Minibinder design against a putative small secreted protein from Hymenobacter

A tyrosine stands out among the leucines and alanines near the N-terminus of this putative small secreted protein from Hymenobacter. It lies at one end of a mostly helical site, with glutamates toward the other, and the binder is a 64-residue design that meets this site with two helices. All structures and outcomes here are computed predictions, untested by experiment.

Target sequence: MKKALYPMLAAALLLSACDEADIEKGTPSCVRQKIINLERDTPCDEGAYVKEYSFQGKTVYVFDAGNCIADGSAEVTDADCNTLGYLGGFGGSIQINGENFSNAKYKRTVWEQ

Starting binder: SPEDEAEERRLLRLAESKYLIYLQLLDQAGGDEELVEVAHSIFEFVMKAISRKLRRVRRRAAAQ

This is the structural model for those sequences.
Amino acid sequence: MKKALYPMLAAALLLSACDEADIEKGTPSCVRQKIINLERDTPCDEGAYVKEYSFQGKTVYVFDAGNCIADGSAEVTDADCNTLGYLGGFGGSIQINGENFSNAKYKRTVWEQ
Amino acid sequence: SPEDEAEERRLLRLAESKYLIYLQLLDQAGGDEELVEVAHSIFEFVMKAISRKLRRVRRRAAAQ
């Protein structure tokens, strides 16, 4: 017997989960999975988010686990979830791909806790 | 309020529906640990989202 039923059921549950968590439509599939992982892994009860920006002519995503951690860093990825760098953290990083991320243009919040 | 009671019932039925799908995923996983972990991760995520909505509804109802 083929195992085609599992991926169909998993996809249906995942879509339902994204709907109930108010993840914005059009969010790339890999970003949705990273949101699930972020929500699972954050020690924070609130304040975690994922935001979409335009940066260096590309759509990028910032993954922030929340501010309940003093030295937390935020991962920045492209739309294919390739890591471009990290913001904040112990060193207070502000650059992504050789450019100050303050130049990025906020587009929307695709998910928040 | 009747609206808050209806929303609470809707959310409780929704949670039950997702649990039934989760049980089907576990059955289809056939003991494969990776498939079980994936199913559990998605299920926990949706249940946390529903749980937040339930807490909000119940707080709203208690304030009335």
């Amino acid at each position: 017997m083929k195992k085609a039923l599992y991926p169909m059921l998993a996809a249906a549950l995942l879509l339902s989960a994204c709907d109930e968590a108010d993840i914005e439509k059009g969010t790339p599939s890999c970003v949705r999975q990273k949101i699930i992982n972020l929500e699972r892994d954050t020690p924070c009860d609130e304040g975690a988010y994922v935001k979409e920006y335009s940066f260096q002519g590309k759509t990028v995503y910032v993954f922030d686990a929340g501010n309940c951690i003093a030295d937390g860093s935020a991962e920045v990825t492209d739309a294919d979830c390739n890591t471009l760098g990290y913001l904040g953290g112990f060193g207070g990083s502000i650059q992504i791909n050789g450019e100050n991320f303050s130049n990025a243009k906020y587009k929307r919040t695709v998910w928040e806790q | 309020s009747p609206e808050d009671e209806a929303e609470e019932r809707r959310l409780l039925r929704l949670a039950e529906s997702k649990y039934l799908i989760y049980l089907q995923l576990l059955d289809q996983a056939g003991g494969d640990e990776e498939l079980v972990e994936v199913a559990h991760s998605i299920f926990e995520f949706v249940m946390k989202a529903i749980s937040r909505k339930l807490r909000r509804v119940r707080r709203r109802a208690a304030a009335q």

Each round alters the current lead, initially the starting binder, and is compared with it.

Round 1 makes Q28E in the binder's first helix, where Gln28 rests against the target's Leu5 and Tyr6. The variant ranks far lower, and no reliable complex is predicted. A negative charge is probably costly against these greasy side chains.

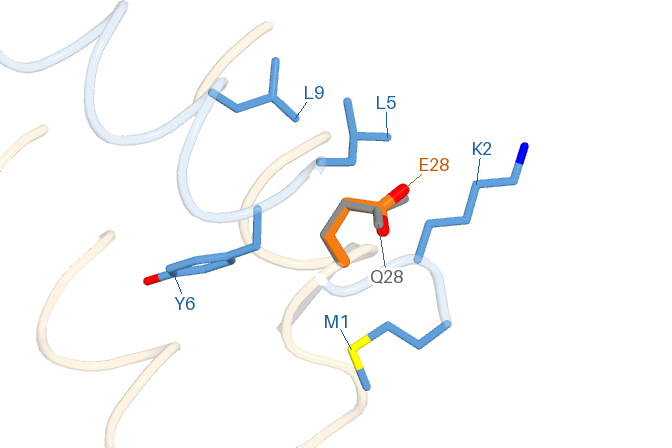
Q28E near the target's Leu5, Tyr6 and Leu9, with the old side chain gray, the new one orange and target residues blue. Here and below, any dashes link polar atoms that lie close in one sampled model; the description keeps to bonds found in a majority of the models.

Round 2 tries L35V in the second helix. The binder's Leu35 lies against the target's Tyr6 and forms a backbone hydrogen bond with it. The change is predicted to be very harmful, leaving the binder's placement uncertain. Valine, shorter and branched close to the backbone, may fit the ring poorly.

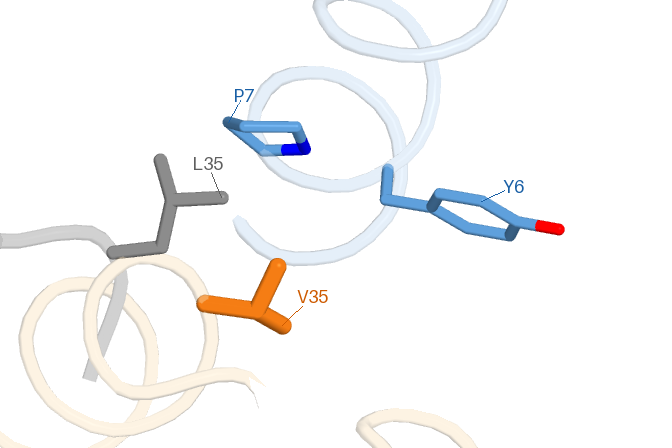
L35V beside the target's Tyr6 and Pro7.

Round 3 is F45I. Phe45, on the binder's second helix, sits among the target's Ala17, Ala21, Ile23, Ile35, Ile36 and Glu39. Predicted binding is much weaker, with no convincing docked arrangement. Isoleucine is hydrophobic too, but likely cannot span this pocket as a ring does.

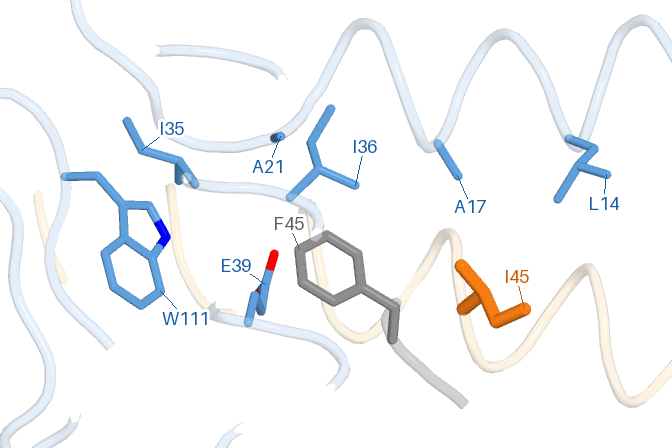
F45I among the target's Ala17, Ala21, Ile35, Ile36 and Glu39.

In round 4, I42Y replaces a second-helix isoleucine that touches the target's Leu13 and Leu14. The design falls far in rank and has no dependable binding mode. A bulky ring with a polar tip may crowd this leucine surface.

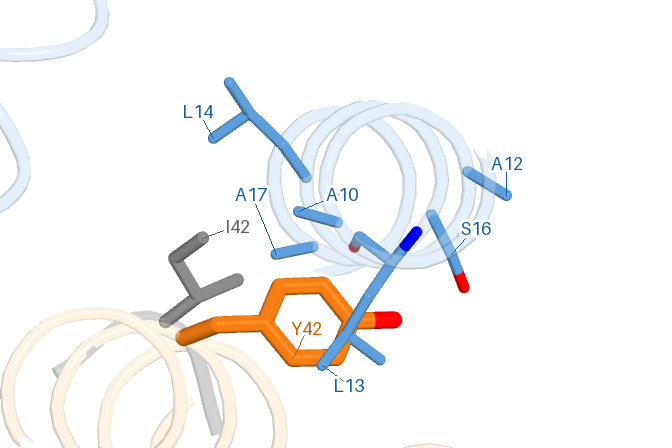
I42Y, laid onto the earlier design's pose, near the target's Leu13 and Leu14.

Round 5 brings Q28M, again replacing the glutamine beside the target's Leu5 and Tyr6. In this background the change is predicted to be strongly harmful. No trustworthy complex emerges, and the contacts offer no explanation.

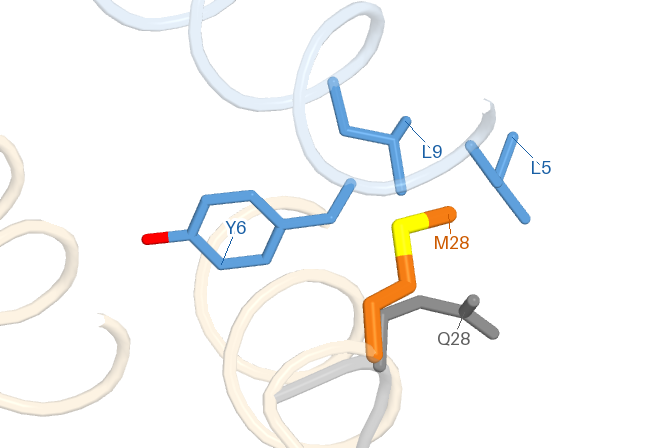
Q28M, laid onto the earlier design's pose, by the target's Leu5, Tyr6 and Leu9.

Round 6 combines K18E+I50L. The binder's first-helix Lys18 touches the target's Leu13 and Ser16, hydrogen bonding to the serine, while its second-helix Ile50 only grazes the target's Glu20. The pair ranks much lower, without a settled position on the target. Charge reversal near an acidic region is a plausible cause, though the changes cannot be separated.

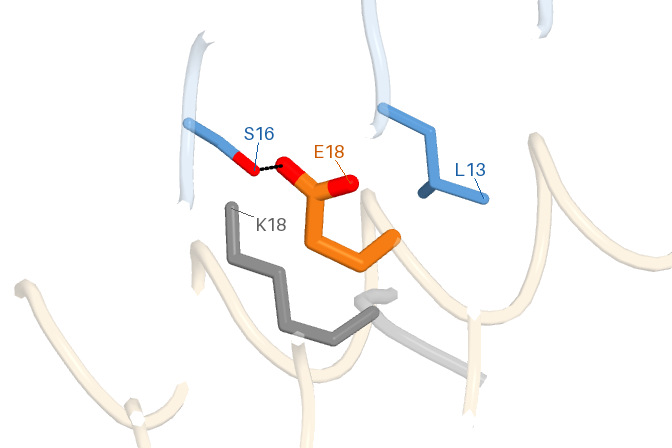
K18E near the target's Leu13 and Ser16.

Round 7 puts F45E into the target pocket lined by Ala17, Ala21 and isoleucines. This variant is predicted to bind far more weakly, and its docking is unresolved. It probably pays both for losing the ring and for bringing a carboxylate into a greasy space beside the target's Glu39.

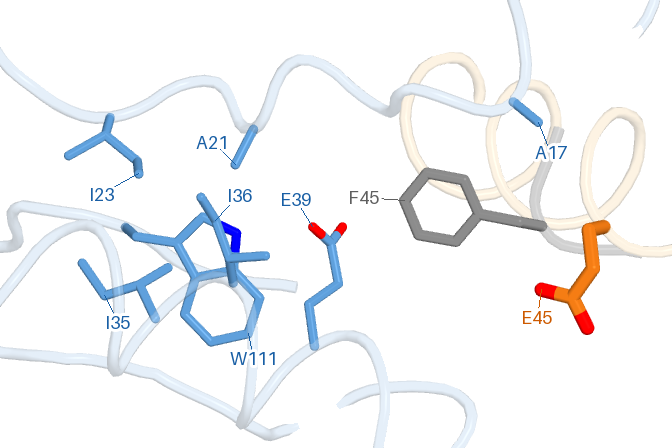
F45E among the target's Ala17, Ile23, Ile36 and Glu39.

Round 8 tests V38R, at a second-helix valine that just brushes the target's Tyr6. The change is predicted to be helpful and enters the current lead. Arg38 hydrogen bonds to the target's Gln33, so the gain likely comes from reaching a polar partner that valine cannot use.

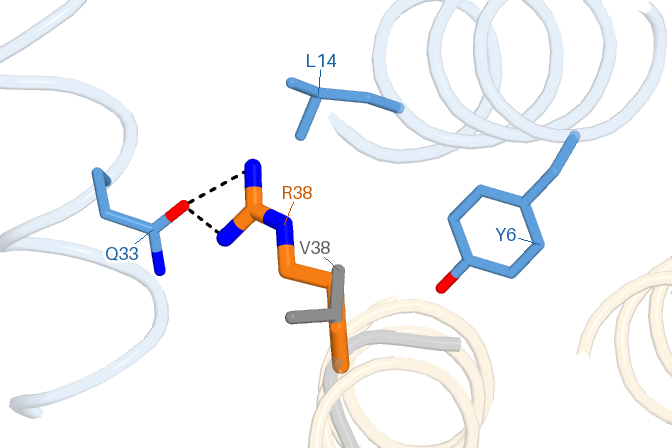
V38R with the target's Tyr6, Leu14 and Gln33.

Round 9 makes L14Q, where the binder's first-helix Leu14 leans on the target's Glu20. It is predicted to be harmless but no help, so the current lead keeps leucine. Gln14 only skims the target's Ser16 and Glu20. Meanwhile the binder's Ile50 settles against Glu20 and its Lys53 forms a salt bridge with the target's Asp22, perhaps offsetting the loss.

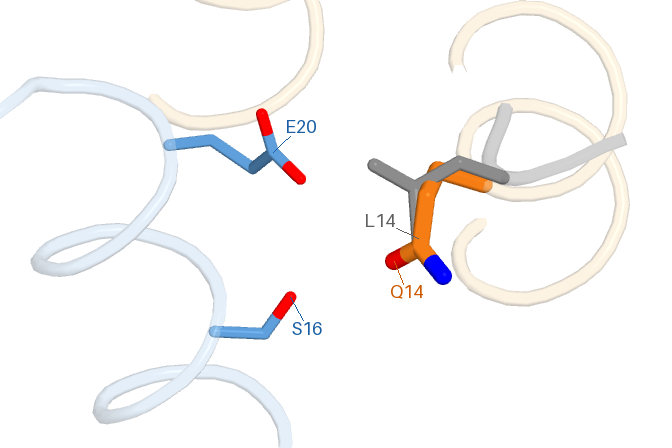
L14Q beside the target's Ser16 and Glu20.

Round 10 pairs L14M+F43I, replacing that same leucine and a second-helix phenylalanine in marginal contact with the target's Leu13. The result ranks far below the current lead and gives no credible complex. Either change could be responsible, and the contacts do not say why.

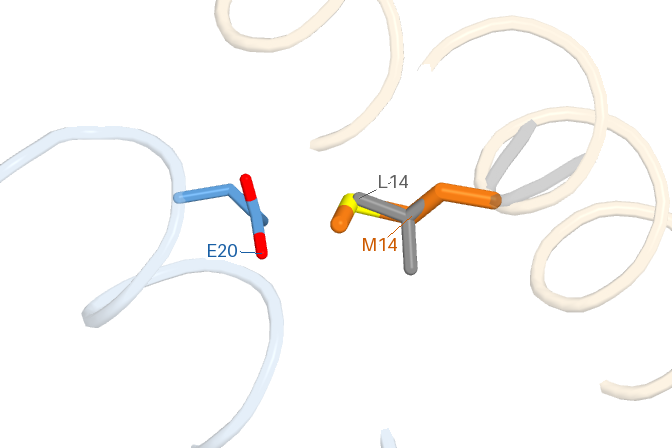
L14M, laid onto the earlier design's pose, by the target's Glu20.

Round 11 is F45V+K53Y. The binder's Phe45 fills its pocket, here also touching the target's Trp111, and its Lys53 makes a salt bridge and a backbone hydrogen bond with the target's Glu20. Much weaker binding is predicted, with no clear placement. The pair gives up both a large ring and a complementary charge, and either loss may matter.

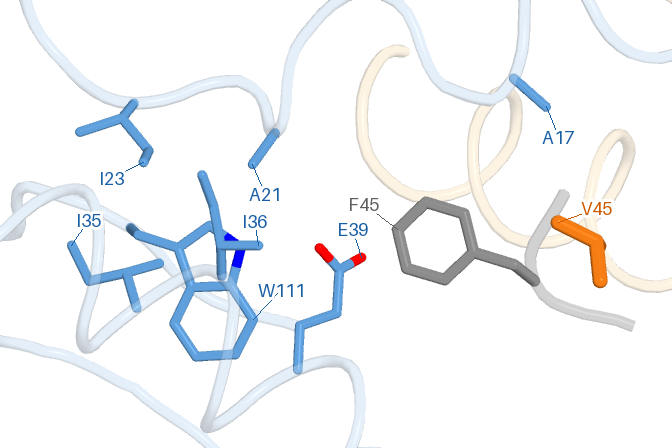
F45V among the target's Ala17, Ile35, Ile36 and Trp111.

Round 12 tries R38K at the arginine hydrogen bonded to the target's Gln33. The ranking drops sharply. Lys38 retains a hydrogen bond to Gln33, although the binder's Arg52 loses contact with the target's Gln113. These differences hardly explain so large a drop, but they suggest that a positive charge and a hydrogen bond are not enough.

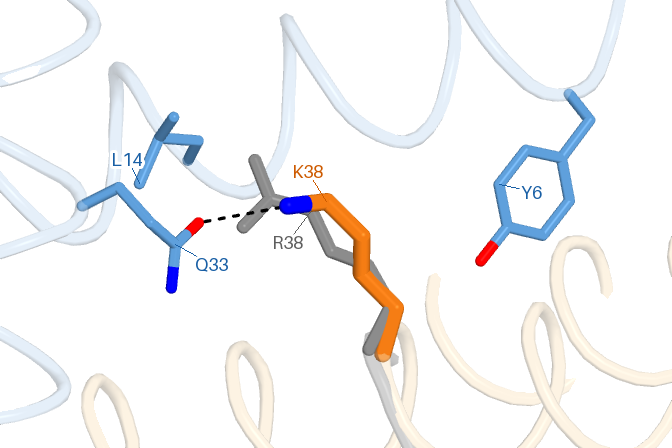
R38K with the target's Tyr6, Leu14 and Gln33.

Round 13 repeats Q28M, now with Arg38 in the binder and Gln28 still against the target's Leu5 and Tyr6. This time the design ranks higher and becomes the current lead. Met28 keeps those neighbors and adds the target's Leu9. The binder's Asp27 gains a salt bridge to the target's Lys2, while its Lys18 lies less closely against the target's Ser16. Methionine plausibly suits this hydrophobic patch, but given round 5, the benefit appears to depend on Arg38.

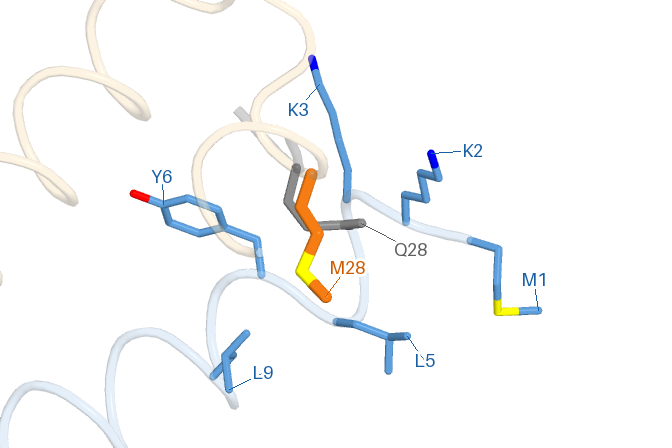
Q28M near the target's Lys2, Leu5, Tyr6 and Leu9.

Round 14 combines L25A+R38E. The binder's first-helix Leu25 covers the target's Tyr6, Leu9 and Ala10, and its Arg38 bonds to the target's Gln33. Together the changes are predicted to be very harmful. Ala25 reaches only Tyr6, Glu38 hydrogen bonds to that tyrosine instead of Gln33, and the binder's Ile21 loses Leu9. Thinner packing and the lost Gln33 link may both contribute.

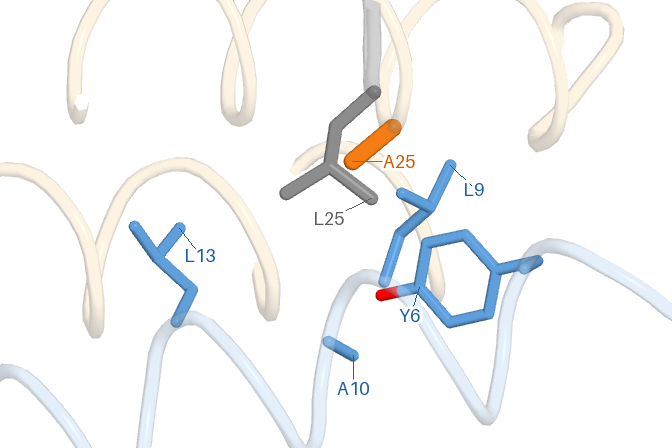
L25A facing the target's Tyr6, Leu9, Ala10 and Leu13.

Round 15 makes V46L+K48A in the second helix, where Val46 touches the target's Ala17 and Glu20, and Lys48 its Glu39. The variant is predicted to bind more tightly, and both changes are carried forward. Leu46 and Ala48 keep the same partners. The target's Glu20 gains a salt bridge from the binder's Arg10 and closer contact with its Lys53, though the binder's like-charged Glu7 also approaches. The binder's Lys18 loses its hydrogen bond to the target's Ser16. A better fit around Glu20 may explain the gain, which cannot be assigned to either change alone.

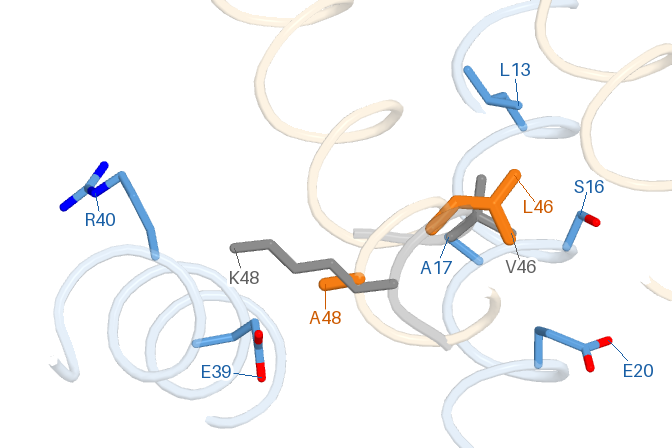
V46L+K48A near the target's Ala17, Glu20 and Glu39.

Round 16 tests L14E at the binder leucine resting on the target's Glu20. It ranks far lower, and the complex can no longer be modelled with confidence. Since neutral glutamine is tolerated here in an earlier design, repulsion from Glu20 is the likely cause.

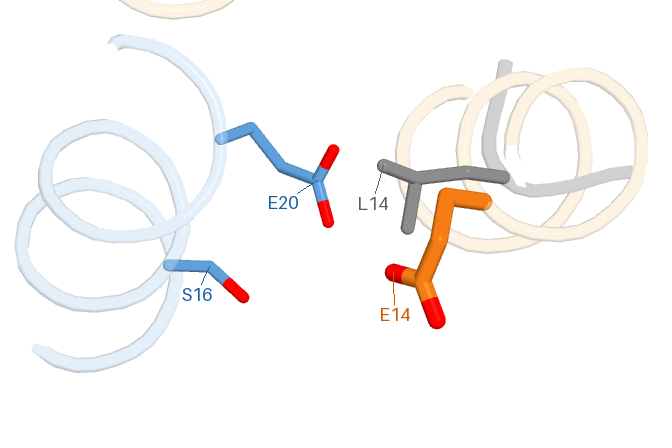
L14E beside the target's Ser16 and Glu20.

Round 17 revisits F45I in the current lead, whose Phe45 still spans the target's pocket from Ala17 to Glu39. Predicted binding is again much weaker. Ile45 touches only the target's Ala17 and Ile36, and the binder's Arg38 loses its bond to the target's Gln33. An underfilled pocket seems to unsettle the wider interface.

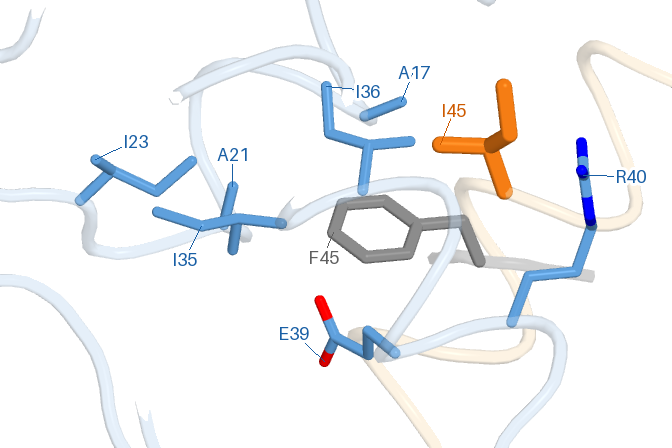
F45I among the target's Ala17, Ala21, Ile23 and Ile36.

Round 18 introduces R52M. Arg52, on the binder's second helix, forms a salt bridge with the target's Glu39 and touches its Gln113. The change is predicted to do substantial harm. Met52 lies against the target's Ile36 and Glu39 but cannot pair with the charge. The binder's Phe45 slips away from the target's Ile35 and Glu39, and the Gln33 hydrogen bond disappears, suggesting that the salt bridge helps position this helix.

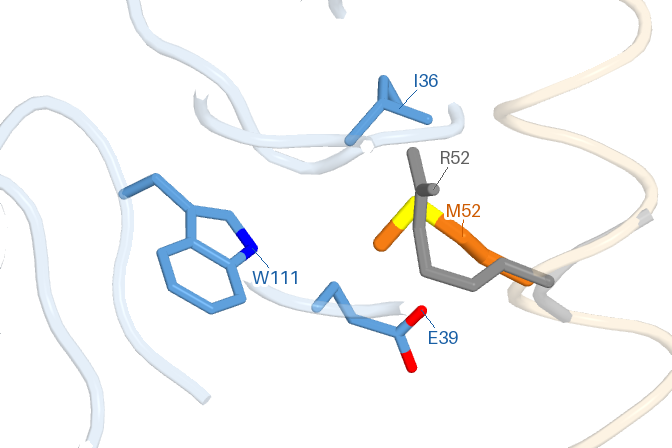
R52M, with the old binder laid onto the new pose, near the target's Ile36, Glu39 and Trp111.

Round 19 tries L35I at the leucine that touches the target's Tyr6 and makes a backbone hydrogen bond with it. The design ranks much lower. Ile35 still touches the tyrosine, but the hydrogen bond is gone and the binder's Met28 loses the target's Leu9. As with valine, branching next to the backbone may disturb the fit.

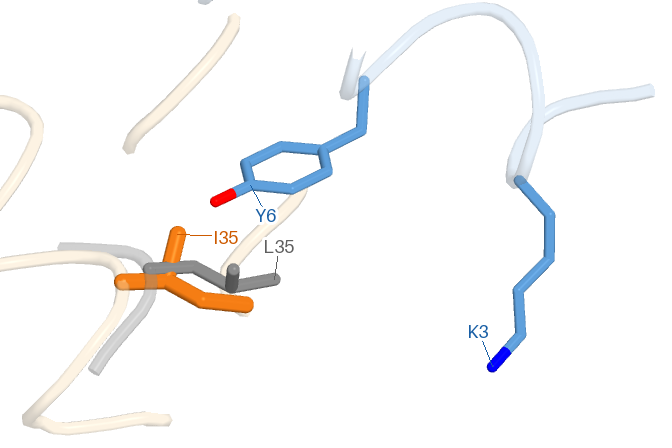
L35I beside the target's Lys3 and Tyr6.

The best design is the one from round 15, carrying Q28M+V38R+V46L+K48A. It ranks far above the start, and its interface is predicted with confidence.

Final binder: SPEDEAEERRLLRLAESKYLIYLQLLDMAGGDEELVERAHSIFEFLMAAISRKLRRVRRRAAAQ

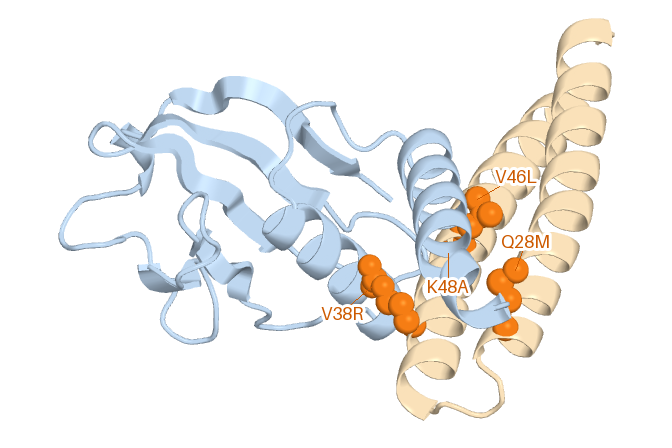
The whole final complex, with the target pale blue, the binder pale orange and side chains that differ from the start as orange spheres.

The predictions favor a binder that covers the target's hydrophobic stretch from Leu5 to Leu14. On the binder this means leucine at 35 against the target's Tyr6, a compact aliphatic residue such as isoleucine at 42, and methionine at 28, provided Arg38 is present. The binder's Ile21 and Leu25 complete that surface. Position 45 appears to need a large hydrophobic ring, since every smaller or charged replacement fares badly.

Around this core, the predictions favor arginine at binder position 38 for the target's Gln33 and at 52 for its Glu39. The binder's Arg10 and Lys53 complement the target's Glu20, and Leu46 with Ala48 is favored as a pair. They argue against glutamate at binder positions 14, 28 and 45, tyrosine at 42, and even such conservative swaps as valine or isoleucine at 35 and lysine at 38.